The binder covered a largely hydrophobic surface of the gp53-like domain-containing protein from Methylomonas sp. MV1, where strands bearing aromatic and aliphatic side chains are bordered by loops and short helical turns. The starting design was an 86-residue helical minibinder. All structures and binding outcomes described here were estimated by computation, and none has been measured.

Target sequence: MHRIDGAGHVGHMFVTEDAPTSRPPTEVTADWLNAIQEEICNFIESTGTVLNKFSNNQLLSVLTGGFQASMTTNGFVRLPLWLSGAMVQWGYVTCGGFGSTNFPFNVAFPNQVFGVGALWARSTYPGDSKNNPLSAYTVDLAHGVIENSGSSGVETCFYFAIGR

Starting binder sequence: HSSDELERDNERMIRIDMLFMRMMQSAQNGEDTQKEYFQQMVELAKQSPILRVLMKFFFDEAMIQMLVDNMGLDEEDIRELLAQLD

Initially, the binder's first helix ran from target Trp82 and Leu83 across Ile162 and Phe160 to Leu119, while its third and fourth helices lay near target Trp90. Each candidate was made by mutating the best design so far and was compared with it.

## Candidate 1

The mutation p.Leu67Glu replaced a leucine in the binder's fourth helix that had no consistent contact with the target. It was predicted to be severely damaging and was not kept. No reliable binding pose emerged. Lost contacts cannot explain this, but the leucine may support the binder's own helical packing, which a charged group could disturb.

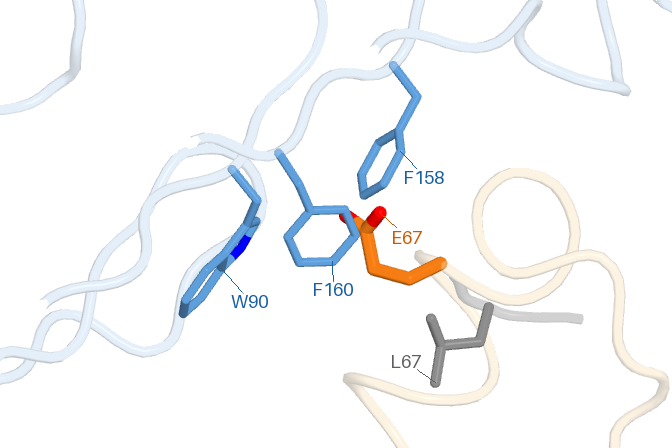
The p.Leu67Glu variant is overlaid on the earlier pose near target Trp90, Phe158 and Phe160, with the old side chain gray, the new one orange and target residues blue. Dashes in these pictures mark polar contacts in a single prediction; the text counts only contacts that most of the models share.

## Candidate 2

This candidate combined p.Asn29Tyr and p.Asn70Lys. Binder Asn29, in the first helix, only grazed target Ser129 and Lys130. Binder Asn70, in the fourth, hydrogen-bonded to target Tyr92 and the Arg122 backbone and rested against Phe158.

Predicted binding was greatly reduced, and the pair was discarded. The complex could not be modelled with confidence. A long, positive lysine may be unable to reproduce the short amide's hydrogen bonds, although the tyrosine could also have contributed.

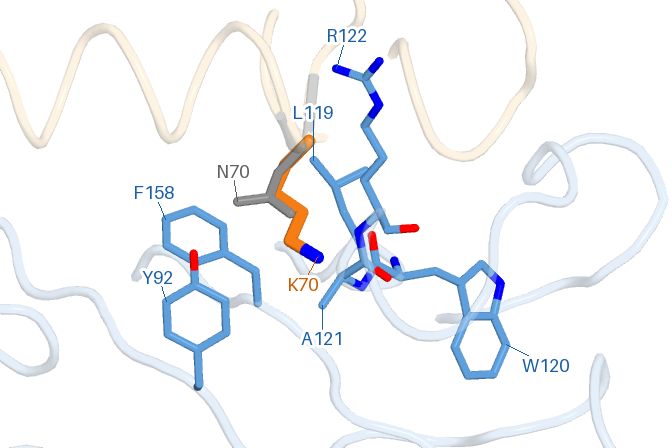
The p.Asn70Lys mutation is overlaid on the earlier pose beside target Tyr92, Arg122 and Phe158.

## Candidate 3

In the binder's third helix, p.Phe58Gln replaced a ring that lay against target Val77, Val88, Trp90 and Phe160. The modelled interaction became far weaker, so the phenylalanine stayed. The variant had no dependable pose, probably because a polar amide is a poor substitute for a nonpolar ring among these hydrophobic residues.

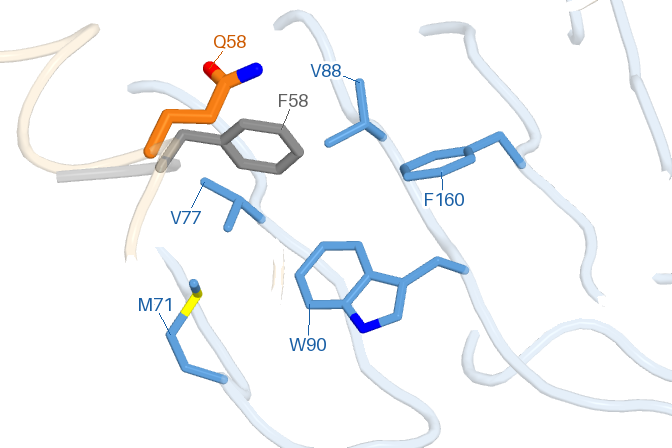
The p.Phe58Gln mutation is overlaid on the earlier pose among target Val77, Val88, Trp90 and Phe160.

## Candidate 4

The mutations p.Asp17Ile and p.Phe57Lys were introduced together. Binder Asp17, in the first helix, touched target Ile162, and binder Phe57, in the third, contacted target Phe67, Ala69 and Met71.

The candidate was inferior by the score and was set aside. Ile17 still touched target Ile162, but Lys57 found no lasting partner. Binder Met13 gained target Leu83, while binder Leu54 lost target Leu79. Leaving the patch around target Met71 uncontacted may have been costly, but neither mutation was tested alone.

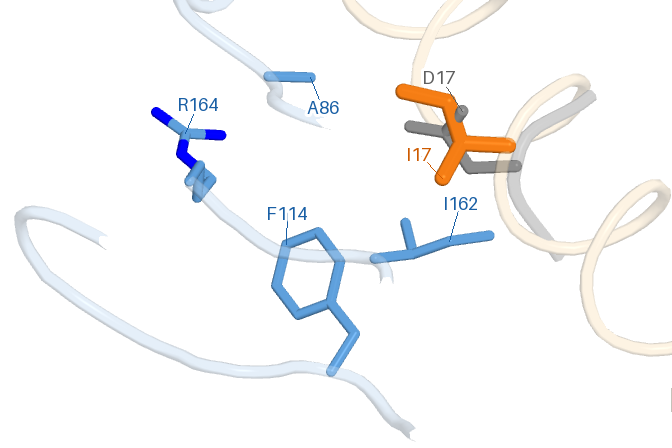
The p.Asp17Ile mutation is shown with target Ala86, Phe114, Ile162 and Arg164.

## Candidate 5

The mutation p.Glu7Lys reversed a charge in the binder's first helix, at a position without persistent target contact. Predicted binding was improved, and this became the best design so far. Lys7 made no persistent contact either, and binder Leu51 lost its contact with target Leu83. The contacts do not explain the gain, though a longer-range electrostatic effect is possible.

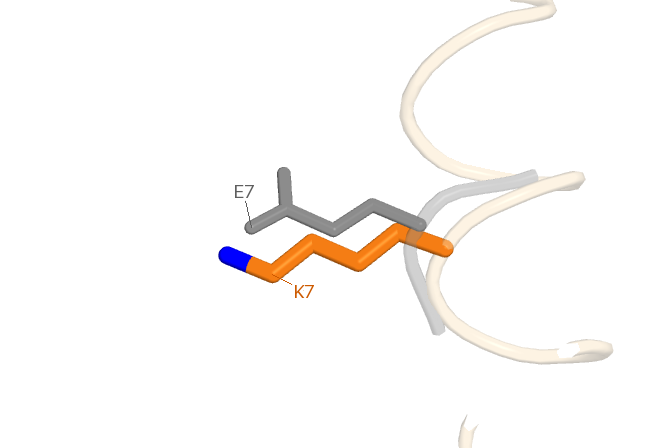
The p.Glu7Lys mutation is shown, with no target residue near enough to be drawn.

## Candidate 6

Here p.Phe20Ala was paired with p.Asp69His. Binder Phe20, in the first helix, lay against target Phe160. Binder Asp69, in the fourth, touched target Ser123 and shared a backbone hydrogen bond with it.

The pair was predicted to be damaging and was not retained. Ala20 only brushed target Phe160 and Ile162, and His69 scarcely reached Arg122. Binder Met24 and Gln28 also lost contacts with target Ala118 and Ser129, respectively. Removing the ring probably loosened the hydrophobic packing, but its effect cannot be separated from that of the histidine.

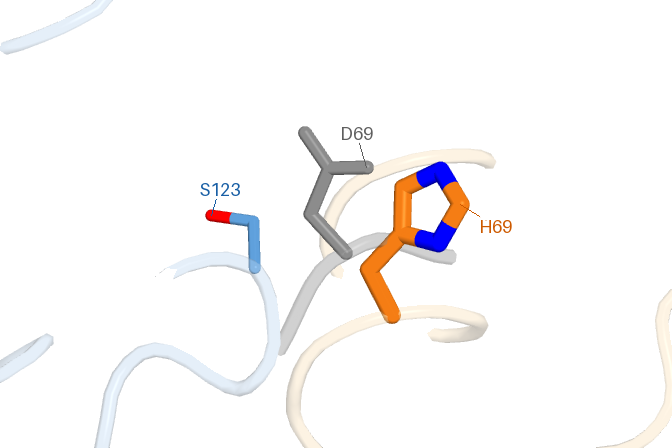
The p.Asp69His mutation is shown beside target Ser123.

## Candidate 7

The mutations p.Ser2Leu and p.Asp60Thr altered binder loop residues that made marginal contact with target Glu39 and Met71, respectively. The modelled interaction became weaker, and neither was kept.

Leu2 reached target Phe43, while Thr60 remained marginal. Binder Met24 lost target Ala118, and binder Gln28 lost its backbone hydrogen bond to target Ser129. The new peripheral contact apparently did not offset these losses farther along the first helix.

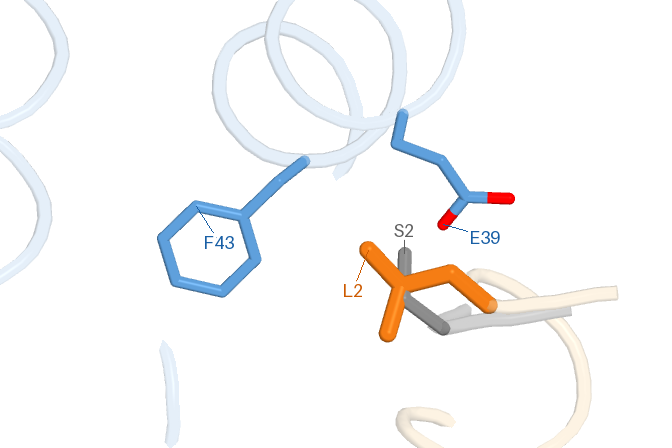
The p.Ser2Leu mutation is shown with target Glu39 and Phe43.

## Candidate 8

This candidate carried p.Asp60Glu and p.Met66Ser. Binder Asp60 lightly touched target Met71, whereas binder Met66, in the fourth helix, rested on target Trp90 and Phe158.

Predicted binding fell sharply, and both mutations were dropped. No convincing pose was obtained. Serine is the likelier cause, since it is too short and polar to cover the aromatic surface as methionine did, but it was not tested separately.

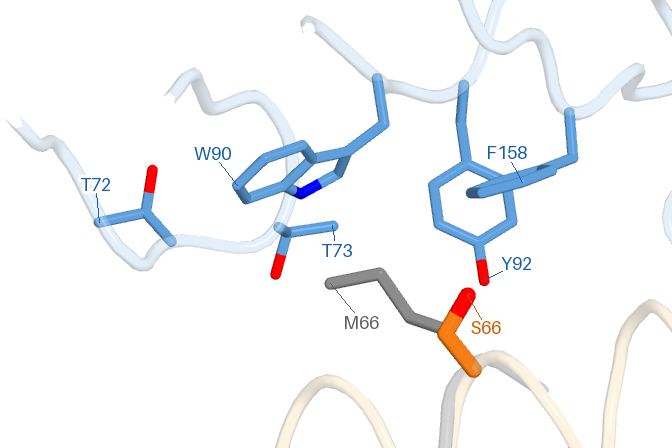
The p.Met66Ser mutation is overlaid on the earlier pose near target Trp90, Tyr92 and Phe158.

## Candidate 9

The mutations p.Phe58Tyr and p.Met63Leu affected neighbors on the interface. Binder Phe58 contacted target Val77, Val88, Trp90 and Phe160, and binder Met63, in the fourth helix, also touched Trp90.

By the score, the candidate was far inferior, and it was abandoned. Its placement on the target was uncertain. The tyrosine hydroxyl may have been buried without a partner, or the branched leucine may have fitted less well than the flexible methionine.

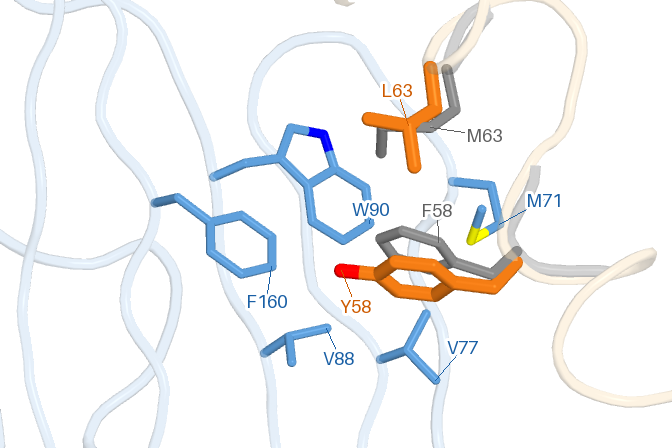
The p.Phe58Tyr and p.Met63Leu mutations are overlaid on the earlier pose near target Val77, Val88, Trp90 and Phe160.

## Candidate 10

In this candidate, p.Met18Phe accompanied p.Phe57Gln. Binder Met18, in the first helix, had no regular target contact, while binder Phe57 lay against target Phe67, Ala69 and Met71.

The combination was predicted to be advantageous and became the best design so far. The pose shifted, with Phe18 settling on target Phe114 and Ile162 and Gln57 retaining only target Met71. Binder Asn10 gained a hydrogen bond to the target Ala86 backbone, and binder Met13 gained Ala86 and Met87. Binder Ile50 and Leu54 lost target Trp82 and Leu79, respectively, and the backbone bond between binder Gln28 and target Ser129 disappeared.

The new ring may have anchored the first helix more firmly, although the two effects were not isolated. A ring at position 57 was evidently dispensable in this setting.

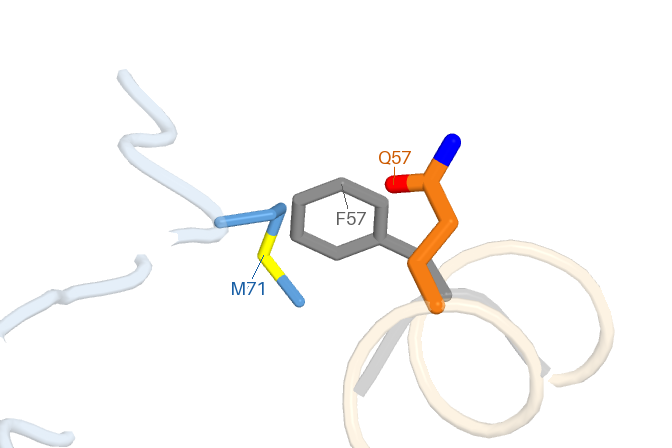
The p.Phe57Gln mutation is shown beside target Met71, with the earlier binder overlaid on the new pose.

## Candidate 11

The mutation p.Gln28Arg was combined with p.Phe58Leu. Binder Gln28, near the end of the first helix, hydrogen-bonded to the backbones of target Lys130 and Leu134. Binder Phe58 now lay against target Trp90 and Phe160.

The modelled interaction weakened greatly, and the pair was rejected. No pose could be assigned with confidence. Leucine may cover the target's rings less fully than phenylalanine, and arginine may be too long or too positive beside target Lys130. Either could account for the result.

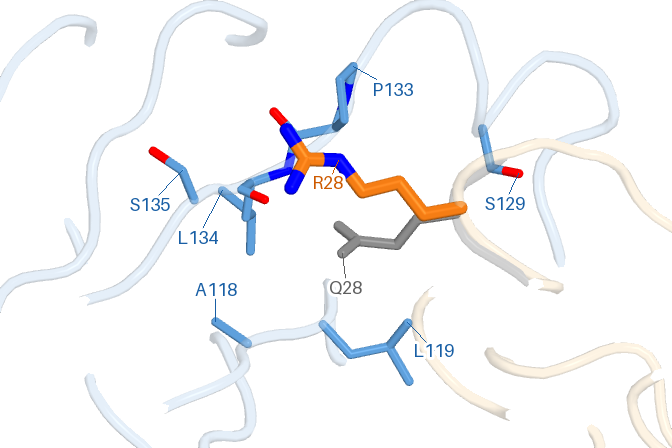
The p.Gln28Arg mutation is overlaid on the earlier pose near target Leu119, Ser129, Pro133 and Leu134.

## Candidate 12

The mutation p.Met13Lys changed a residue of the binder's first helix that nestled among target Val77, Leu79, Ala86, Met87 and Val88. It was predicted to be highly damaging and was not carried forward. The model yielded no reliable pose. Lysine resembles methionine in length, so the probable difficulty was burying its charge in a nonpolar pocket.

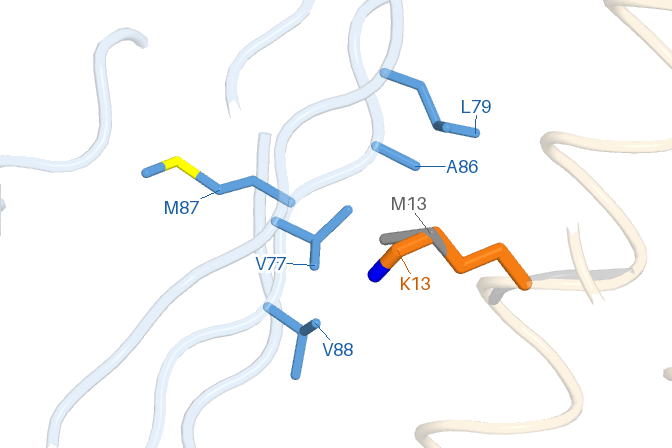
The p.Met13Lys mutation is overlaid on the earlier pose among target Val77, Leu79, Ala86, Met87 and Val88.

## Candidate 13

The mutations p.Phe18Leu and p.Phe20Tyr both altered the first helix. Binder Phe18 contacted target Phe114 and Ile162, and binder Phe20 contacted target Phe158 and Phe160.

Predicted binding was much reduced, so both phenylalanines remained. The bound arrangement was left uncertain. A smaller side chain at position 18 may have weakened the packing, and a hydroxyl at position 20 may have been poorly accommodated, but their shares are unknown.

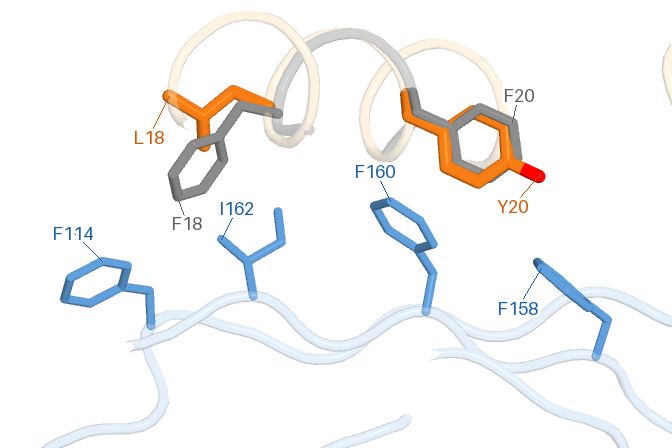
The p.Phe20Tyr and p.Phe18Leu mutations are overlaid on the earlier pose with target Phe114, Phe158, Phe160 and Ile162.

## Candidate 14

With p.Met13Ile, a branched side chain replaced the binder methionine in the pocket of target Val77, Leu79 and Ala86 to Val88. The candidate was inferior by the score and was not adopted.

Ile13 reached only target Leu79. Binder Asn10 exchanged its hydrogen bond to the target Ala86 backbone for one to Ser84, and binder Ala27 lost backbone hydrogen bonds to target Tyr125 and Ser129. Hydrophobicity alone seemed insufficient, as isoleucine lacks methionine's reach.

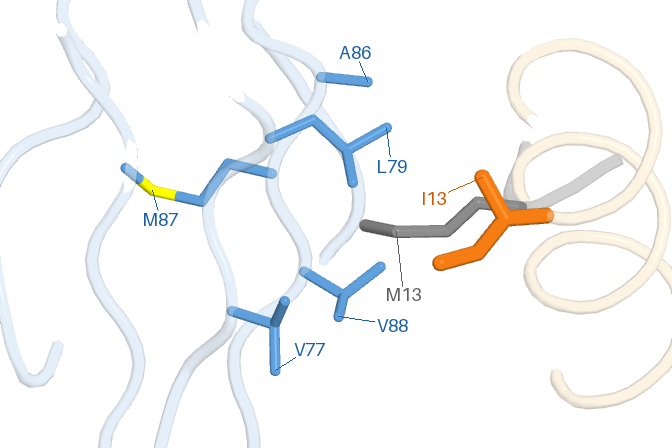
The p.Met13Ile mutation is shown with target Val77, Leu79, Ala86, Met87 and Val88.

## Candidate 15

The mutation p.Met13Val placed a small branched side chain where binder Met13 spanned target Val77, Leu79 and Ala86 to Val88. The modelled interaction became much weaker, and methionine was retained.

Val13 also touched only target Leu79, and binder Asn10 made the same exchange of partners. Binder Asn70 gained target Trp120, but binder Ala27 lost its bond to target Tyr125 and binder Leu54 lost target Val77. Valine presumably left the pocket emptier than isoleucine had.

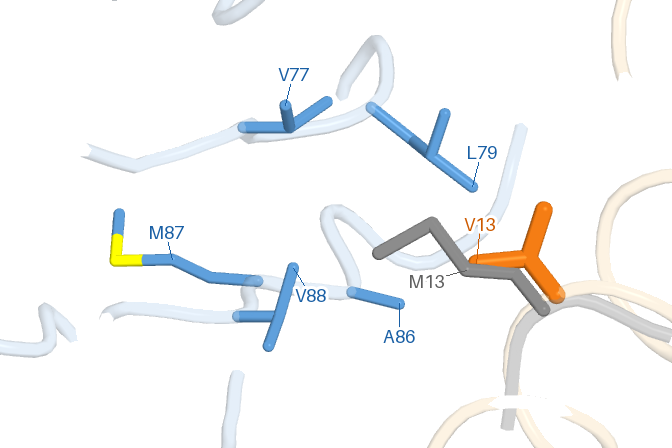
The p.Met13Val mutation is shown with target Val77, Leu79, Ala86, Met87 and Val88.

## Candidate 16

This candidate combined p.Met13Phe and p.Met66Phe. Binder Met13 occupied the pocket of target Val77, Leu79 and Ala86 to Val88, while binder Met66 now touched only target Phe158.

Predicted binding was improved, and both mutations were kept. Phe13 preserved the pocket contacts except that with target Met87, and Phe66 added target Leu119 and Ala121 to Phe158. Binder Asn10 again switched from target Ala86 to Ser84. The backbone of binder Glu31 gained a hydrogen bond to target Tyr125, while Ala27 lost its bonds to target Tyr125 and Ser129. Both rings plausibly filled nonpolar space well, but neither can be credited alone.

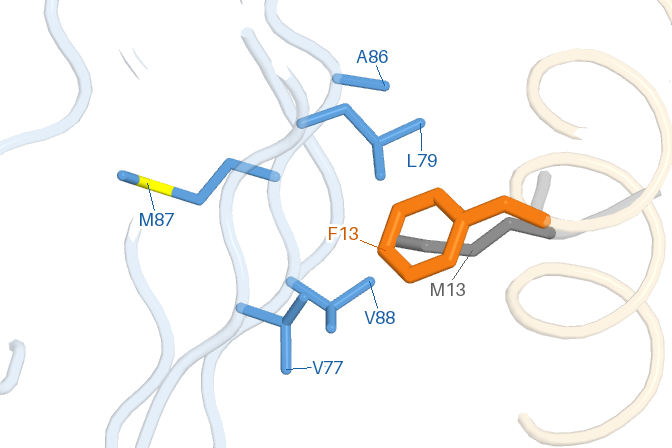
The p.Met13Phe mutation is shown with target Val77, Leu79, Ala86, Met87 and Val88.

## Final design and target preferences

Candidate 16 was the best design overall, carrying p.Glu7Lys, p.Met13Phe, p.Met18Phe, p.Phe57Gln and p.Met66Phe. It had a confidently modelled interface and was far superior to the starting design by the score.

Final binder sequence: HSSDELKRDNERFIRIDFLFMRMMQSAQNGEDTQKEYFQQMVELAKQSPILRVLMKQFFDEAMIQFLVDNMGLDEEDIRELLAQLD

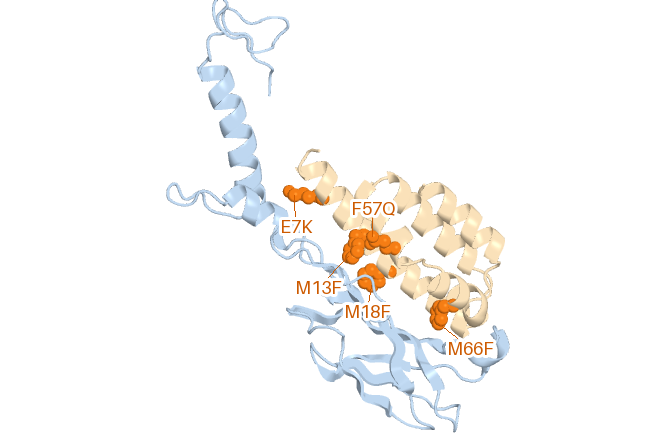
The whole final complex is shown with the target pale blue, the binder pale orange and side chains that differ from the start as orange spheres.

The predictions favored large nonpolar side chains over the target's strands. The clearest evidence came from binder position 13, where methionine or phenylalanine spanned the pocket around target Val77, Leu79 and Val88, while isoleucine, valine and lysine fared worse. Phenylalanine was also favored at binder position 58 against target Trp90. With evidence only from paired mutations, it was preferred at position 18 against target Phe114 and Ile162, at 20 against Phe158 and Phe160, and at 66 against Leu119, Ala121 and Phe158. Binder Met21 and Met24 extended this packing but were never varied.

At the rim, the favored designs kept neutral amides at binder positions 10, 28 and 70, hydrogen-bonded to the backbones of target Leu83, Leu134 and Arg122, respectively. Away from direct contact, the predictions preferred lysine to glutamate at binder position 7 and leucine to glutamate at 67. They argued against shortening the hydrophobic anchors or adding charge or polarity to them and, less certainly, against long positive side chains at binder positions 28 and 70.